User: The target is listed as Teneurin-2 from Salmonella enterica, possibly a single domain: MLQHRYDVQGNRTETQMPDGRTLRYLYYGSGHLQQINLGRDVISEFTRDHLHREVQRSQGRLDTRRMYDRTGRLTRKLTCKGMRGVVPETFIDREYAYSGQDELLKKRHSRQGVTDYFYDTTGRITACRNEAYLDSWQYDAAANLLDRRQGETAQAGAGSVVPFNRITSYRGLHYRYDEYGRVVGKAGP

The starting design is a 64-residue minibinder: SHYPFPSEDMEDAYIFAVEDMRRAEEHTPEELDVYRRFLAAIEAGDEVEAIRLANELFDLIEAQ

Predicted starting complex, target first:
Amino acid sequence: MLQHRYDVQGNRTETQMPDGRTLRYLYYGSGHLQQINLGRDVISEFTRDHLHREVQRSQGRLDTRRMYDRTGRLTRKLTCKGMRGVVPETFIDREYAYSGQDELLKKRHSRQGVTDYFYDTTGRITACRNEAYLDSWQYDAAANLLDRRQGETAQAGAGSVVPFNRITSYRGLHYRYDEYGRVVGKAGP
Amino acid sequence: SHYPFPSEDMEDAYIFAVEDMRRAEEHTPEELDVYRRFLAAIEAGDEVEAIRLANELFDLIEAQ
């Protein structure tokens, strides 16, 4: 069983592992995580800018750098992979684009391609489209309202989101879903 | 299909671990045990443990 310890500011300082080893979390300032250790080994190390935003982390063989725009939104995350005696090479490169409402519109992933994100007028995500998959969410409030009108049901809290309404067909493709709402099958017309 | 991850750092760890496992058709019992524990950490959402195990797996495979 994991057990945790905290400082007076509420920062987690230790996690006691079931095998007797201890994770330790080191901070600076008002609680900016700088390092995670397992026993005497540094397993994660973080570098921050003058606004205390993470700009680099190293975790074993993985070195990740983060870049931000002037409004503080993440625009690029670059992970390099190290090998013994070899200059680190790019492993995964991500770029992010946003709407004027700070909604993520697009992510370019060096291995998985481009993903587009779509939202309804209230800002809830409705679709996440990649050339290999489509995840979609239909909020049952609209469907439930139609069903309730036909069924004559009165309810407090009308308009609540009901999970996992699924699109089975979109743009001529048929989608199958697992219990977590992930697409597990796709077939063309 | 793809499996959603709690964070992109866990996604990177997953891709890292899967690529390491694909380098060979056979693996030692120790490698299989570390990979199994890695998948359990992913399922539990334990990012620190998942990343640690992915690196441990890499080191085991590279040492062969």
């Amino acid at each position: 069983m994991l057990q945790h310890r905290y400082d007076v500011q509420g920062n987690r300082t230790e996690t006691q592992m079931p095998d007797g080893r201890t994770l330790r979390y080191l901070y600076y300032g008002s609680g900016h995580l700088q390092q995670i250790n397992l026993g005497r080994d540094v397993i994660s190390e973080f570098t921050r800018d003058h606004l205390h935003r993470e700009v680099q982390r190293s975790q074993g063989r993985l070195d990740t750098r983060r870049m931000y725009d002037r409004t503080g939104r993440l625009t690029r995350k670059l992970t390099c992979k190290g090998m013994r005696g070899v200059v680190p090479e790019t492993f995964i490169d991500r770029e992010y684009a946003y709407s004027g409402q700070d909604e993520l519109l697009k992510k370019r992933h060096s291995r998985q391609g481009v993903t587009d994100y779509f939202y309804d007028t209230t800002g809830r995500i409705t679709a996440c489209r990649n050339e290999a998959y489509l995840d979609s969410w239909q909020y049952d409030a609209a469907a439930n309202l139609l069903d309730r009108r036909q069924g004559e049901t009165a309810q407090a809290g009308a308009g609540s989101v009901v999970p996992f309404n699924r699109i089975t067909s979109y743009r001529g493709l048929h989608y199958r879903y697992d219990e977590y709402g992930r697409v597990v099958g796709k077939a063309g017309p | 299909s793809h499996y959603p991850f709690p964070s992109e750092d866990m996604e990177d760890a997953y891709i890292f671990a899967v690529e390491d496992m694909r380098r060979a058709e056979e693996h030692t019992p120790e490698e299989l045990d570390v990979y199994r524990r890695f998948l359990a950490a992913i399922e539990a959402g334990d990012e620190v443990e998942a990343i640690r195990l992915a690196n441990e797996l890499f080191d085991l495979i590279e040492a062969q």

How does it sit?

Model: Its first and third helices lie against a site made mostly of strands and rich in arginine and lysine, presenting acidic side chains alongside hydrophobic ones. All structures and binding effects here come from calculation, not experiment. Each step mutates the parent, the best design so far, and only improvements are carried forward.

User: What does D9R do? Binder Asp9, in the first helix, forms salt bridges with target Arg57 and Arg66.

Model: It is predicted to be strongly deleterious. The model cannot place the variant reliably, probably because the charge reversal turns attraction to those arginines into repulsion.

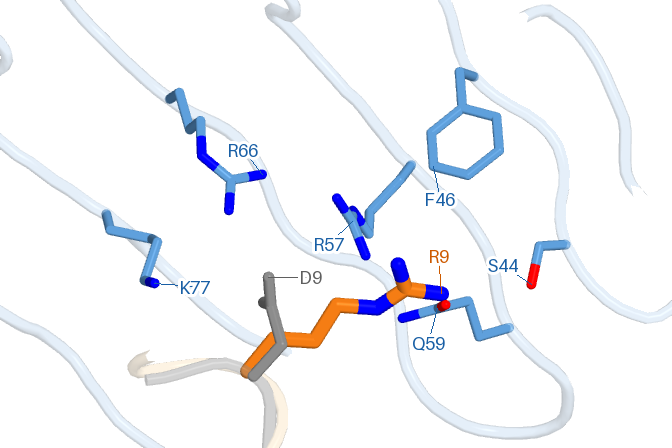
D9R overlaid on the parent's pose near target Arg57, Arg66 and Lys77, with the old side chain gray, the new one orange and target residues blue. Only one of the repeated predictions is pictured each time, with dashes for its possible hydrogen bonds; only those that persist from model to model count as bonds in the text.

User: And F16Y? Binder Phe16, on the same helix, rests against target Arg61, Leu62, Lys81 and Phe91.

Model: The variant underperforms in silico and has no dependable pose. Tyrosine adds only a hydroxyl, which may be crowded or lack a polar partner in this greasy patch.

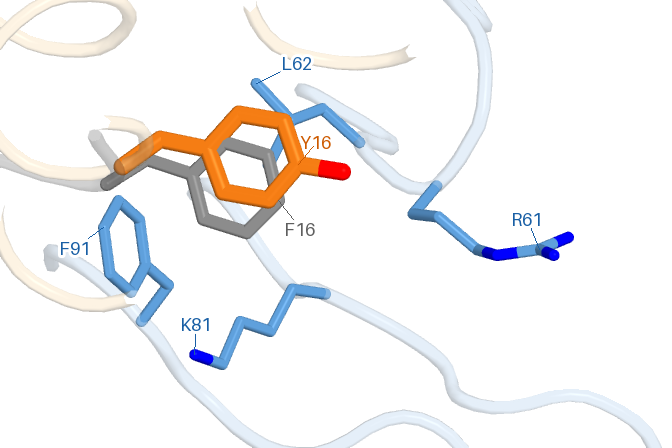
F16Y with target Arg61, Leu62, Lys81 and Phe91.

User: Binder Arg52, in the third helix, touches target Leu38 and lies near the like-charged Arg21. How does R52T fare?

Model: It is predicted to be neutral. Threonine only grazes target Leu38 and Ile43, and in a shifted pose binder Glu56 pairs with target Arg21. Better electrostatics may offset poorer packing.

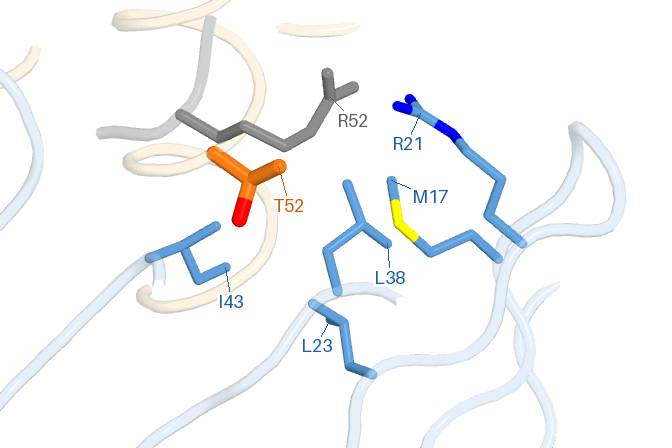
R52T with target Arg21, Leu38 and Ile43.

User: What about H2K? Binder His2, in the N-terminal loop, just brushes target Tyr133.

Model: The variant is about as likely to bind as the parent, by the model. The pose moves and lysine finds no lasting partner, so little seems to have depended on that faint contact.

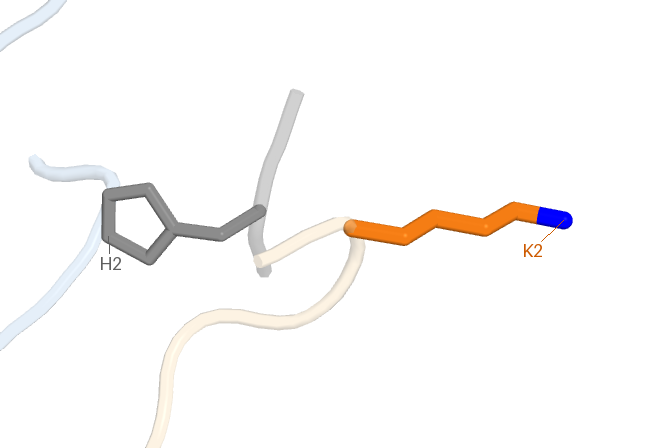
H2K, with the parent overlaid on the new pose and no target residue near enough to draw.

User: E11A removes binder Glu11, a first-helix residue that pairs with target Arg94 and hydrogen-bonds to target Gln112. What happens?

Model: That is a large predicted loss, with no trustworthy pose. Alanine can make neither interaction, which suggests this carboxylate helps anchor the helix.

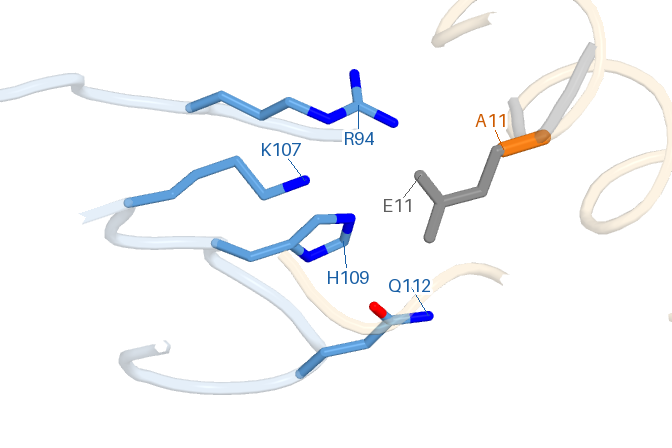
E11A overlaid on the parent's pose near target Arg94 and Gln112.

User: And E8Q? Binder Glu8, a turn away, forms salt bridges with target Lys77, Arg94 and Lys107 and a hydrogen bond with target Tyr96.

Model: By the model, this variant is far less likely to bind. Its placement becomes uncertain. Glutamine keeps the size and can still hydrogen-bond, so the negative charge is probably what this basic cluster needs.

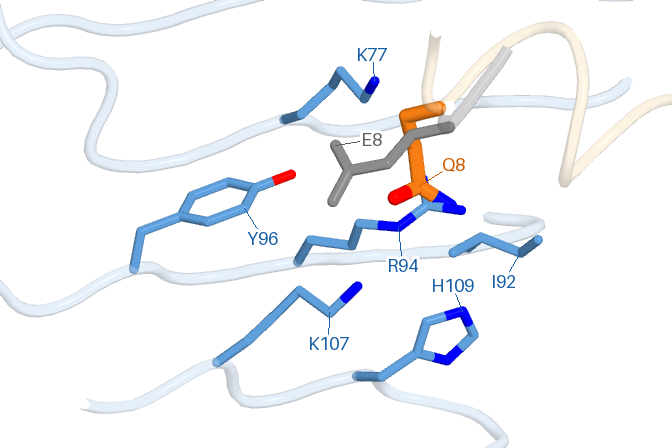
E8Q overlaid on the parent's pose near target Lys77, Arg94, Tyr96 and Lys107.

User: Binder Ile51, in the third helix, lies against target Gln59. What does I51N do?

Model: It is far inferior by the score, and no convincing pose emerges. Although its partner is polar, isoleucine may supply nonpolar packing, or stability within the binder, that asparagine cannot.

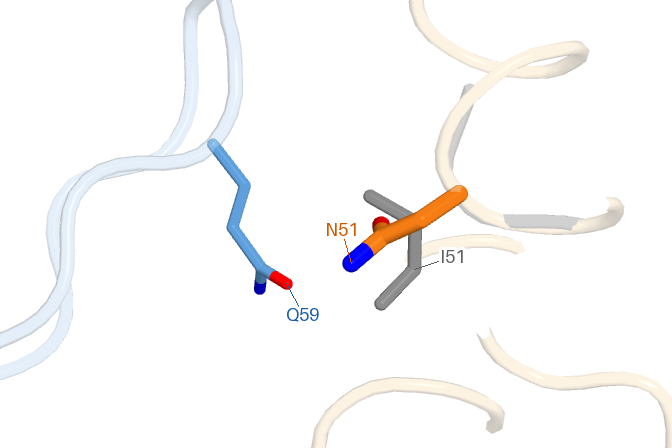
I51N overlaid on the parent's pose beside target Gln59.

User: How about P4Y? Binder Pro4, in the N-terminal loop, has no consistent contact with the target.

Model: It outperforms the parent in silico and takes its place. Tyr4 lies against target Asp135 and hydrogen-bonds to it, while the pose adjusts and binder Ile15 meets target Arg111. The longer side chain, with its hydroxyl donor, likely gives the loop a foothold.

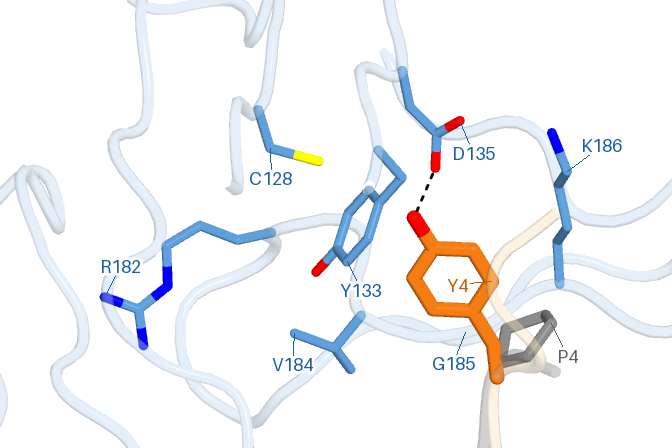
P4Y with target Tyr133, Asp135 and Arg182.

User: On that parent, what does I51E do to the binder isoleucine resting on target Gln59?

Model: The variant underperforms badly in silico, and the model settles on no clear pose. With both an amide and an acid faring poorly, this position seems to need hydrophobic bulk, even with target Arg57 nearby.

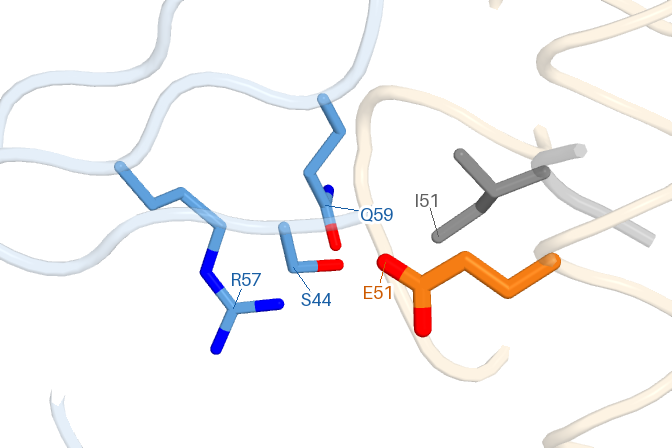
I51E overlaid on the parent's pose near target Ser44, Arg57 and Gln59.

User: And E62D? Binder Glu62, near the end of the third helix, only skims target Arg84.

Model: It brings a large predicted gain and joins P4Y in the parent. Asp62 forms a salt bridge with target Arg61, plausibly because the shorter side chain holds its charge in a better spot.

The pose also shifts. Binder Asp12 now packs against target Thr79, and binder Phe16 trades target Arg61 for Thr90 and Ile92, while binder Ile15 leaves target Phe91 and Arg111. This repacking may share the credit.

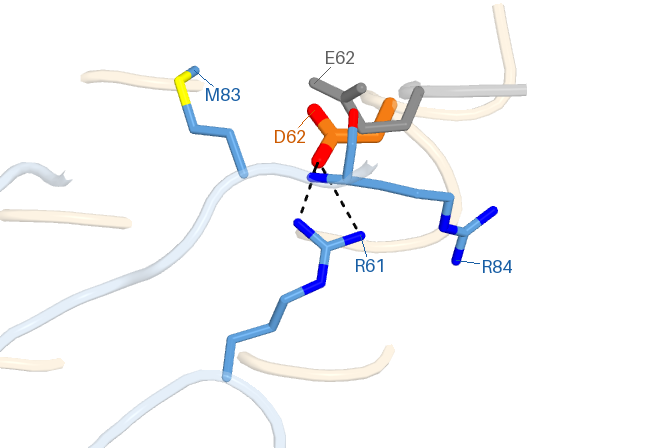
E62D with target Arg61, Met83 and Arg84.

User: Binder Phe58, a turn earlier, sits against target Arg61, Leu62 and Lys81. What comes of F58M?

Model: The two designs are about level by the score. Methionine keeps target Arg61 and Lys81 but loses Leu62, and a change in pose brings binder Arg52 against target Leu38. A flexible hydrophobic chain apparently can stand in for the ring.

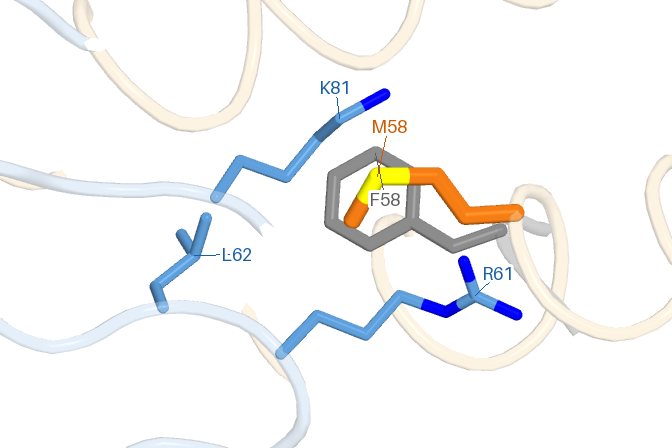
F58M with target Arg61, Leu62 and Lys81.

User: What about V48I? Binder Val48, early in the third helix, contacts target Leu23 and Ile36.

Model: The predicted effect is neutral. Isoleucine retains only target Leu23. As the pose shifts, binder Tyr4 reaches target Val183 and binder Glu49 pairs with target Arg21, but binder His2 loses a hydrogen bond it had formed to target Tyr133. These exchanges may cancel.

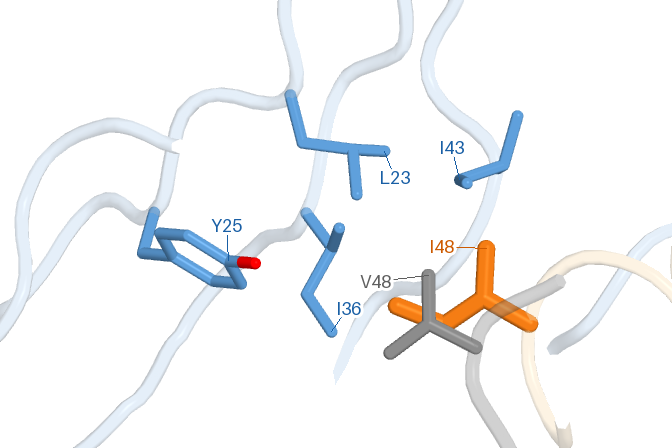
V48I with target Leu23, Tyr25, Ile36 and Ile43.

User: And V34T? Binder Val34, in the second helix, makes no persistent target contact.

Model: It performs like the parent in silico. Threonine also stays clear of the target, though the pose moves and binder Val48 slips off target Ile36. A similarly sized residue away from the interface probably matters little.

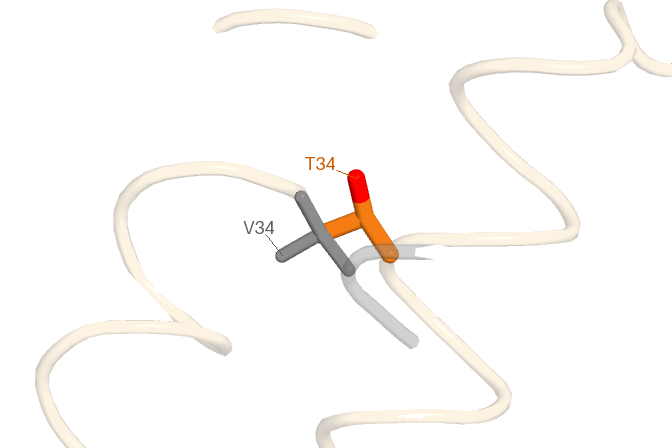
V34T, with no target residue near enough to draw.

User: Binder Asp59, in the third helix, forms a salt bridge with target Arg61. How does D59M fare?

Model: The model makes it much less likely to bind. Methionine hardly reaches that arginine. In the altered pose, binder Asp12 loses its packing against target Thr79, and binder Phe16 leaves target Thr90 and Ile92. New contacts, from binder Asp9 to target Lys77 and binder Phe58 to target Met83, do not compensate. Asp59 and Asp62 may hold Arg61 together and so steady the whole pose.

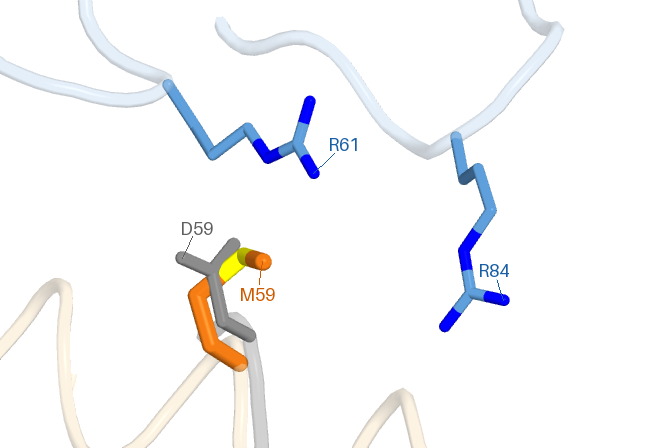
D59M with target Arg61 and Arg84.

User: What does E49D do? Binder Glu49, in the third helix, lightly touches target Met17.

Model: There is no predicted gain or loss to speak of. Aspartate touches that methionine just as lightly, so shortening an acid seems to matter little where it finds no charged partner.

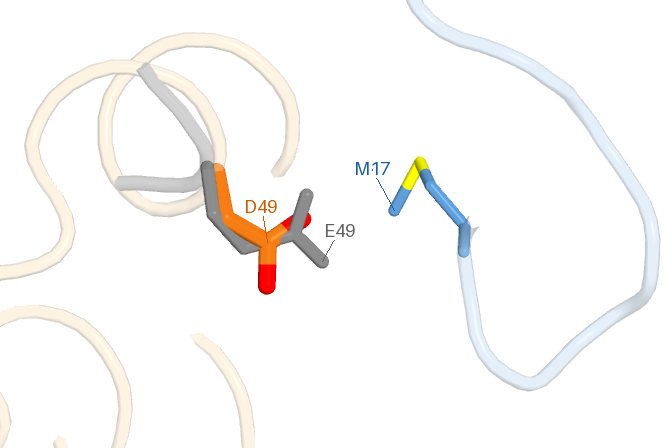
E49D beside target Met17.

User: Which design is best overall, and what does this target want?

Model: The best is P4Y/E62D, far superior to the start by the score and with a confidently predicted interface: SHYYFPSEDMEDAYIFAVEDMRRAEEHTPEELDVYRRFLAAIEAGDEVEAIRLANELFDLIDAQ

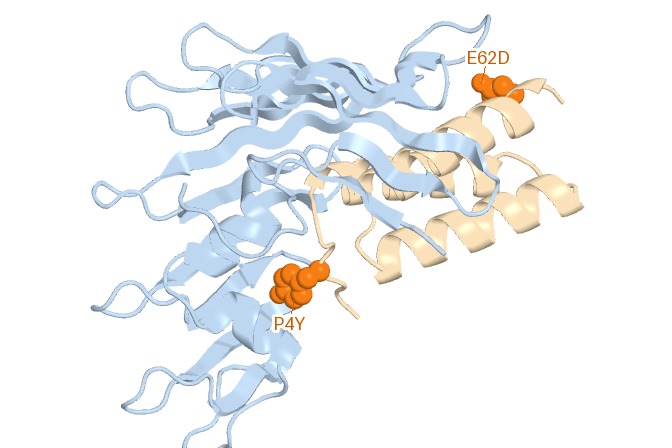
The whole final complex, with the target pale blue, the binder pale orange and the side chains changed by P4Y/E62D as orange spheres.

The predictions favor acids aimed at the target's basic residues. On the binder's first helix, these are Glu8 facing target Lys77, Arg94 and Lys107, Asp9 facing target Arg57 and Arg66, and Glu11 facing target Arg94. On the third, Asp59 and Asp62 share target Arg61, with aspartate preferred to glutamate at 62.

They also favor hydrophobic packing, from binder Phe16 against target Leu62, Phe91 and Ile92 and from binder Ile51 against target Gln59, plus a tyrosine at binder position 4 to reach target Asp135. Binder positions 48 and 58 each tolerate the hydrophobic substitute tried, and the mutations at 2, 34, 49 and 52 change little. The predictions argue against removing or reversing the anchoring negative charges, adding a hydroxyl to binder Phe16, or making binder position 51 polar.